# Editing a minibinder against an RNase H domain protein

The target was an RNase H type-1 domain-containing protein from Exocentrus adspersus.

Target sequence: MFPPVSLVCYTDGSRMRNEYSGGRNEYSGGRNEYSGAGIYLENSGVQQSYSLGSYATVFQAEVFAILMVAQREDVKNCTEERIFICSDSQAALRAISSPRTRSMLVQECGDALECLARQKEVGLVWVPGHMGNPGNERADQLARFG

Starting binder: GEEKVGELKKGDKELKIYRAGDYPVIYLKNNLEVAKEISKRQKLALIIIDEGIYTLRKKNLSEEQIEETKKLFEQ

Nothing here was measured: all structures and binding effects are computational predictions.

## 1. E2W, Y23Q, D50T

The starting binder served as the first template. Its Y23 made a backbone hydrogen bond with the target's P99, rested against T101 and Q107, and hydrogen-bonded to D111. E2 and D50 only grazed the target.

The variant ranked far worse. No reliable binding pose emerged; losing the aromatic ring may have mattered, but the three edits could not be separated.

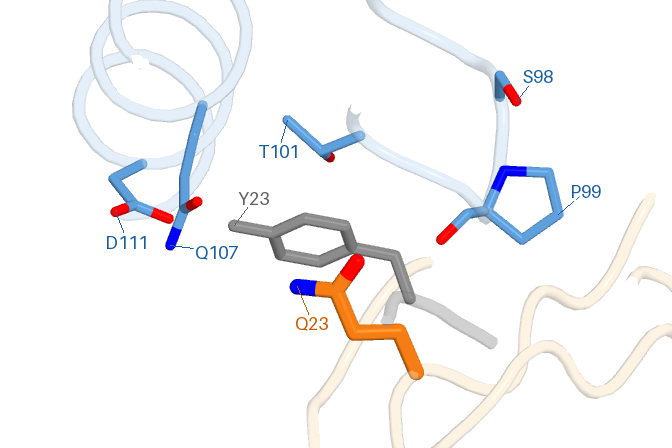
Y23Q near the target's P99, T101, Q107 and D111, with the old side chain gray, the new one orange and target residues blue. Here and below, any dashes link polar atoms that lie close in one sampled model; the text goes by what most predictions agree on, which may be fewer bonds.

## 2. T55V, K58L

The binder's T55 hydrogen-bonded to the target's S97, while K58 lay against the target's E114.

Predicted binding was essentially unchanged, and the template stayed. Valine, shaped like threonine but lacking its hydroxyl, still touched S97; L58 scarcely reached E114. New polar contacts from the binder's Y23 and R57 may have offset the losses.

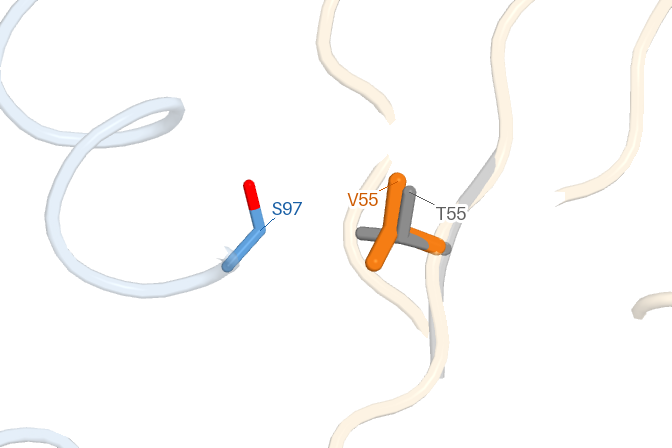
T55V beside the target's S97.

## 3. A45I, I47G

The binder's A45 nestled against the target's L113 and V122. I47 covered a largely hydrophobic target patch of L93, I96, S97 and L124.

The predicted effect was strongly negative. I45 reached more residues, but G47 left the patch almost bare, and the binder's backbone bonds to the target's P99 disappeared. Lost hydrophobic burial was a plausible cause.

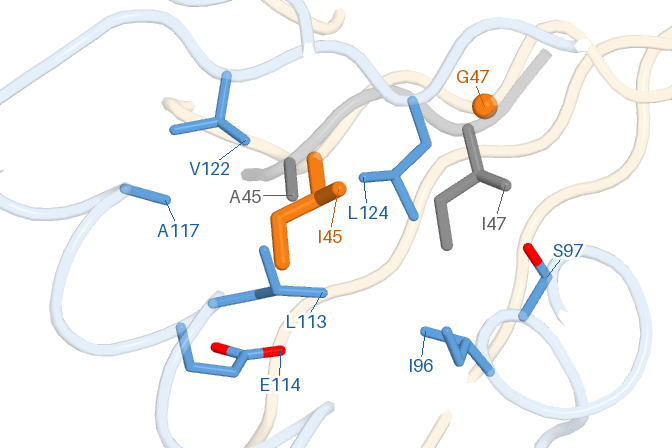
A45I and I47G among the target's I96, S97, L113, V122 and L124.

## 4. A45I, L46V, K59Q

A45 touched the target's L113 and V122, L46 paired its backbone with the target's V122 and L124, and K59 formed a salt bridge with the target's D111.

This combination was computed to be very unfavorable. V46 kept the strand pairing, but Q59 lost the salt bridge. As in variant 3, I45 no longer packed against V122, hinting that a branched side chain fitted poorly here.

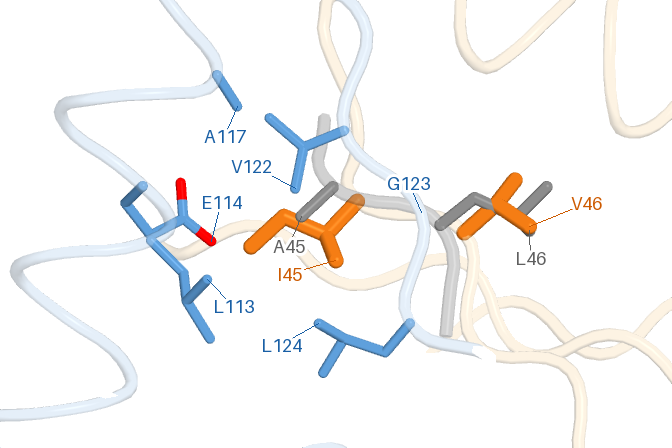
A45I and L46V near the target's L113, V122 and L124.

## 5. G1M, I48P, I49M

The binder's I48 made backbone bonds with the target's L124 and W126 and leaned on V125. I49 contacted the target's Q90 and R94; G1 had no lasting contact.

Predicted binding was greatly reduced. The model could not place the binder reliably. Proline lacks a backbone NH, so P48 probably disrupted the pairing between binder and target strands.

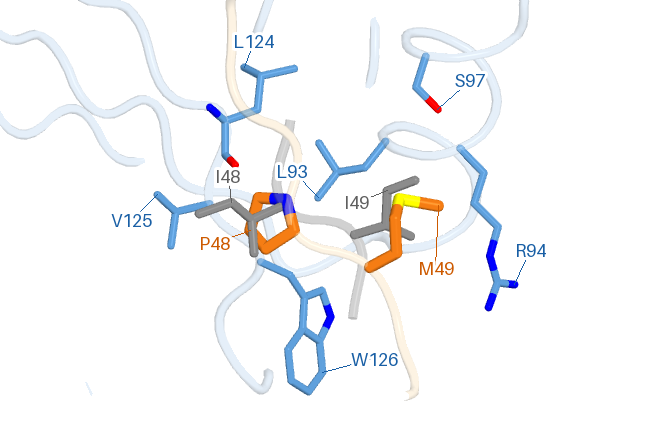
I48P and I49M near the target's R94, L124, V125 and W126.

## 6. Y23D, K43G

Y23 bonded to the target's P99 and D111, and K43 lay along the target's R118.

The pair was predicted to be very harmful. No trustworthy pose was found. Aspartate may have been repelled by D111, while glycine removed the side chain that had met R118.

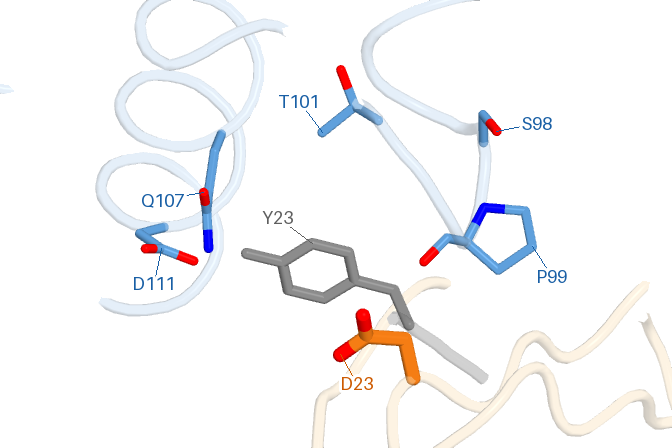
Y23D near the target's P99, Q107 and D111.

## 7. S39G, L46N

The binder's helical S39 just brushed the target's V122, while L46 paired with the target's strand.

The variant ranked far below the template. Its placement was uncertain. Glycine tends to destabilize helices and asparagine is a poor strand former, so either could have undermined the binder's shape.

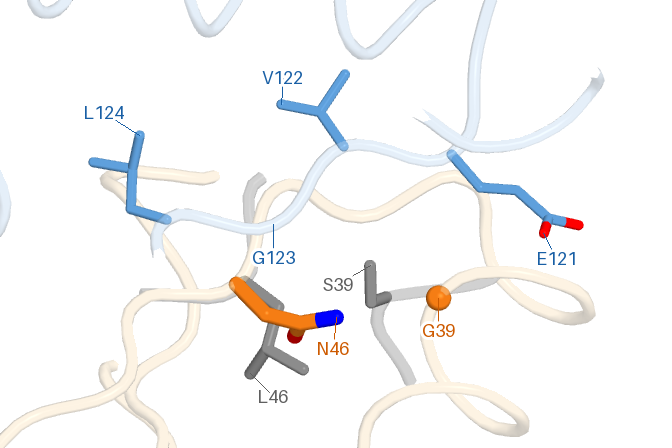
L46N and S39G beside the target's E121, V122 and L124.

## 8. K40Y, R57W

K40 rested on the target's E121. R57 hydrogen-bonded to the backbone of the target's I96 and lay across S97 and G110.

The predicted effect was sharply negative. No dependable pose remained. Both edits put bulky, neutral rings in place of flexible positive side chains, probably a poor trade near the target's acidic D111, E114 and E121.

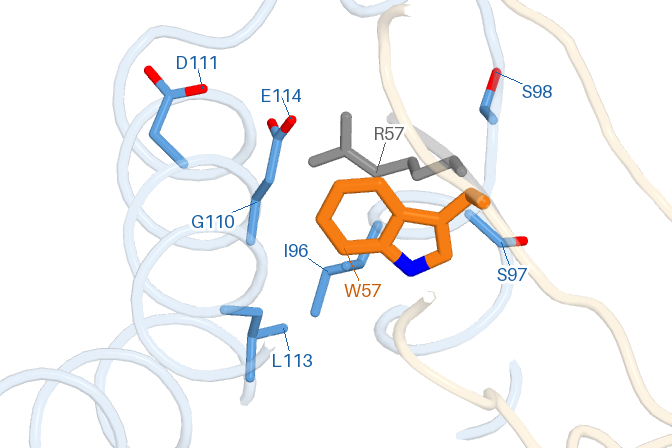
R57W near the target's I96, G110, D111 and E114.

## 9. G1M, E2R, I48Q

G1 had no stable contact, and E2 grazed the target's P99 and R100. I48 paired with the target's L124 and W126 and touched V125.

Predicted binding improved, and this variant became the template. Q48 kept the backbone bond to L124 and rested against W126, while the binder's D50 gained a hydrogen bond to the target's Q90. Neither M1 nor R2 held a contact. Position 48 evidently tolerated a polar residue, though the source of the gain was unclear.

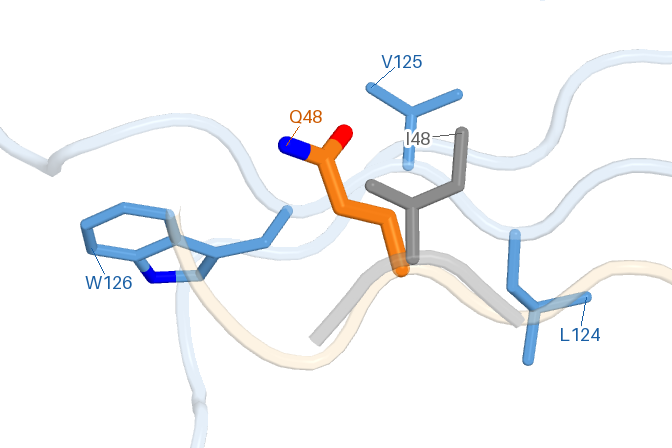
I48Q beside the target's L124, V125 and W126.

## 10. Y23I, I49P

In this template, Y23 rested on the target's P99. I49 made a backbone bond to the target's Q90 and touched L93 and R94.

The variant ranked better and was carried forward. I23 formed a backbone bond with P99, and P49 preserved its predecessor's contacts. Isoleucine favors strands, and proline may have stiffened the loop just beyond the paired strand, though neither edit was tested alone.

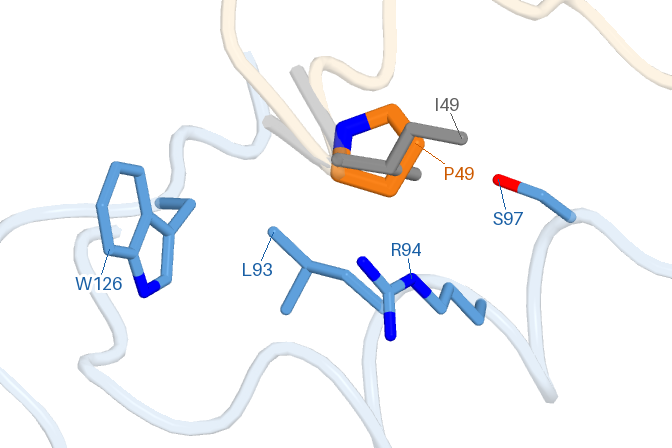
I49P near the target's L93, R94 and W126.

## 11. D50Q, K59N

D50 formed a salt bridge with the target's R94 and a hydrogen bond with Q90. K59 bridged to the target's D111 and made a backbone bond to E114.

The edits were computed to be unfavorable. Q50 still hydrogen-bonded to R94, and N59 to D111 and E114, but both salt bridges were gone. Neutral amides seemed to be weak substitutes for complementary charges.

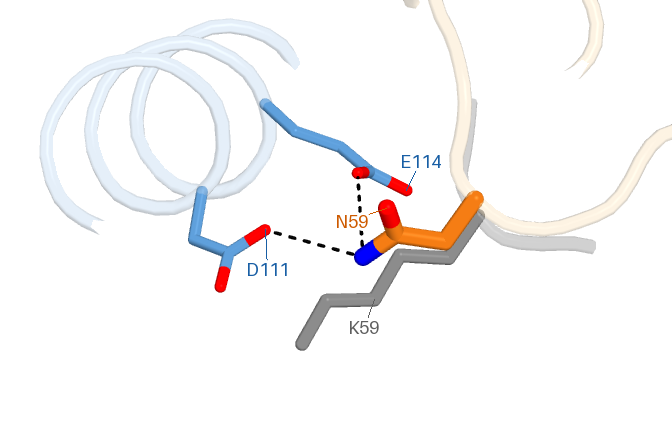
K59N beside the target's D111 and E114.

## 12. I23T, L46S

Both old residues made backbone bonds: I23 with the target's P99, and L46 with the target's V122 and L124.

Predicted binding fell steeply. The binder had no convincing pose. Serine can make the same backbone bonds as leucine, so the hydrophobic side chains may have been needed to hold these strands in position.

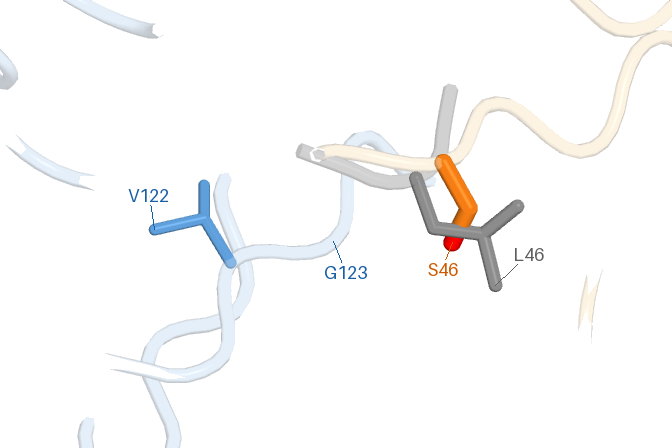
L46S next to the target's V122 and G123.

## 13. Y18F, P24Y

The binder's Y18 lay against the target's P99, while P24 made no consistent target contact.

The predicted effect was positive, giving a new template. F18 only skimmed P99 and Y24 held no contact, but the binder's R2 and A20 now packed on P99 as D22 lost its bonds to that target loop. Removing a proline from a strand may have helped the binder's own sheet, an indirect effect the contacts could not confirm.

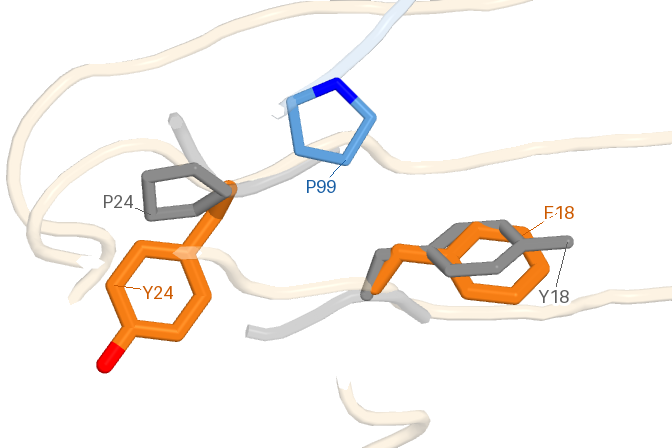
Y18F and P24Y with the target's P99.

## 14. R2L, L46S, Q48L

R2 touched the target's P99 and R100. L46 and Q48 together supplied backbone bonds to the target's V122, L124 and W126.

This variant ranked much worse. The binder adopted a different pose without those bonds: S46 lost contact, L48 touched V125, and L2 retained only P99. A second large drop involving L46S cast further suspicion on that edit.

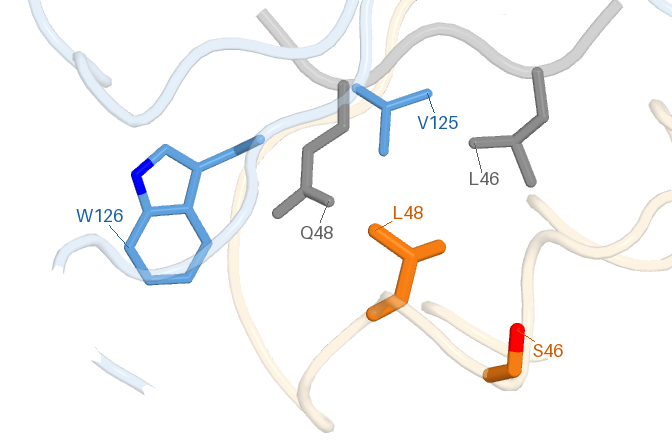
Q48L and L46S near the target's V125 and W126, with the old binder laid onto the new pose.

## 15. M1R, A45G, D50N

M1 grazed the target's R100, A45 sat against the target's L113 and V122, and D50 engaged the target's Q90 and R94.

The set was predicted to be highly harmful. R1 remained peripheral, G45 lost most of alanine's packing, and N50 kept the bond to Q90 but not the salt bridge. The missing methyl group and charge were both plausible causes.

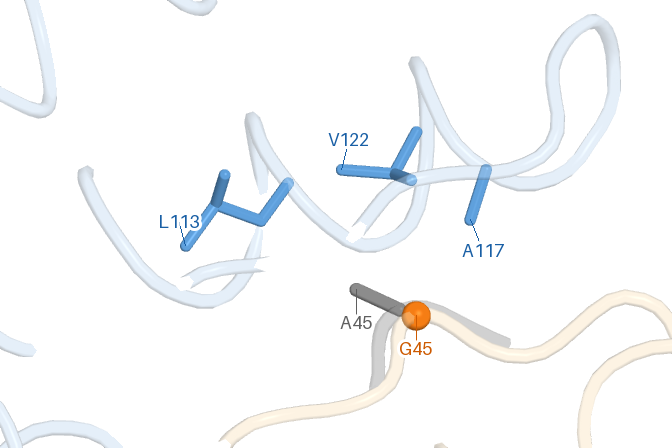
A45G near the target's L113, A117 and V122.

## 16. I23D, L44G, L46I

I23 rested on the target's P99, L44 lightly touched the target's A117 and V122, and L46 paired with its strand.

Predicted binding was reduced. I46 preserved the pairing and G44 stayed marginal, but D23 hardly met P99, and the binder's A45 lost contact with the target's L113. Weaker hydrophobic packing may have explained the decline.

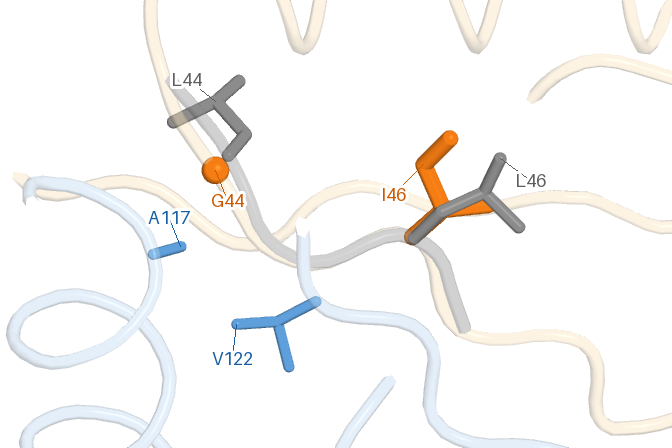
L46I and L44G near the target's A117 and V122.

## 17. I23S, K43R, K59E

I23 touched the target's P99, K43 lay along the target's R118, and K59 formed its salt bridge with the target's D111.

The variant ranked worse. S23 and R43 added hydrogen bonds to the backbones of P99 and R118, respectively, but E59 placed a negative charge beside D111. That repulsion probably outweighed the new bonds.

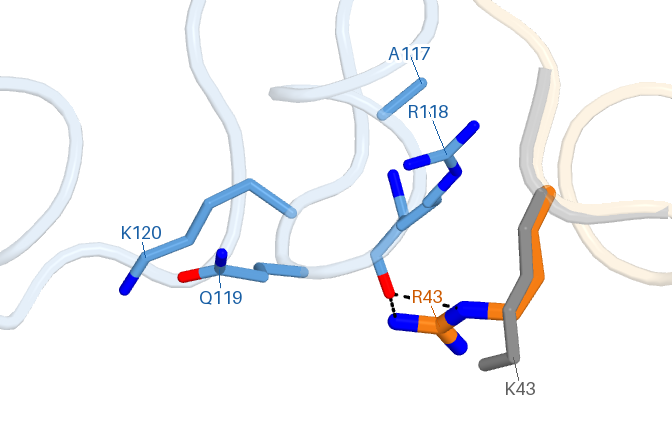
K43R beside the target's A117, R118 and Q119.

## What this target wants

The best design was variant 13, which ranked far above the start and had a confidently predicted interface. It carried G1M, E2R, Y18F, Y23I, P24Y, I48Q and I49P.

Final binder: MREKVGELKKGDKELKIFRAGDIYVIYLKNNLEVAKEISKRQKLALIQPDEGIYTLRKKNLSEEQIEETKKLFEQ

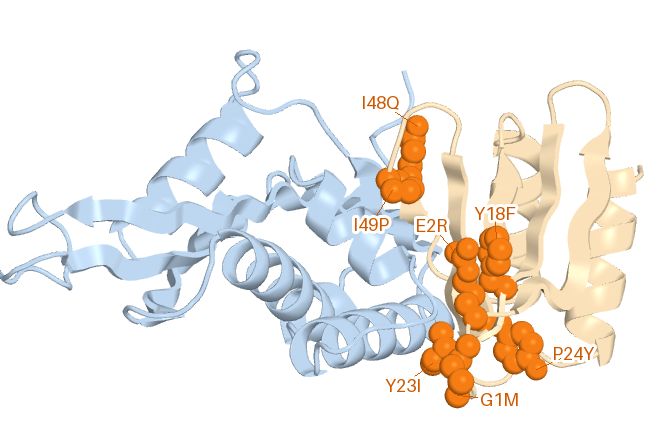
The final complex, with the target pale blue, the binder pale orange and side chains that differ from the start as orange spheres.

The predictions favor a binder strand at positions 46–48 that pairs with the target's V122, L124 and W126. They favor leucine at 46, hydrophobic I47 over the target's L93 and L124, and a small alanine at 45 against its L113 and V122. Glutamine suits position 48, and proline fits the loop at 49.

Around that strand, they favor complementary charges: D50 facing the target's R94, and R57 and K59 facing its acidic D111 and E114. The target's P99 prefers nonpolar company, supplied by the binder's A20, I23 and V25, while the hydroxyl of T55 appears dispensable.

Because edits came in groups, individual assignments remain inferences. Still, the predictions argue against proline at 48, glycine at 45 or 47, isoleucine at 45, polar residues at 23 or 46, tryptophan at 57, and removing or reversing the charges at 50 and 59.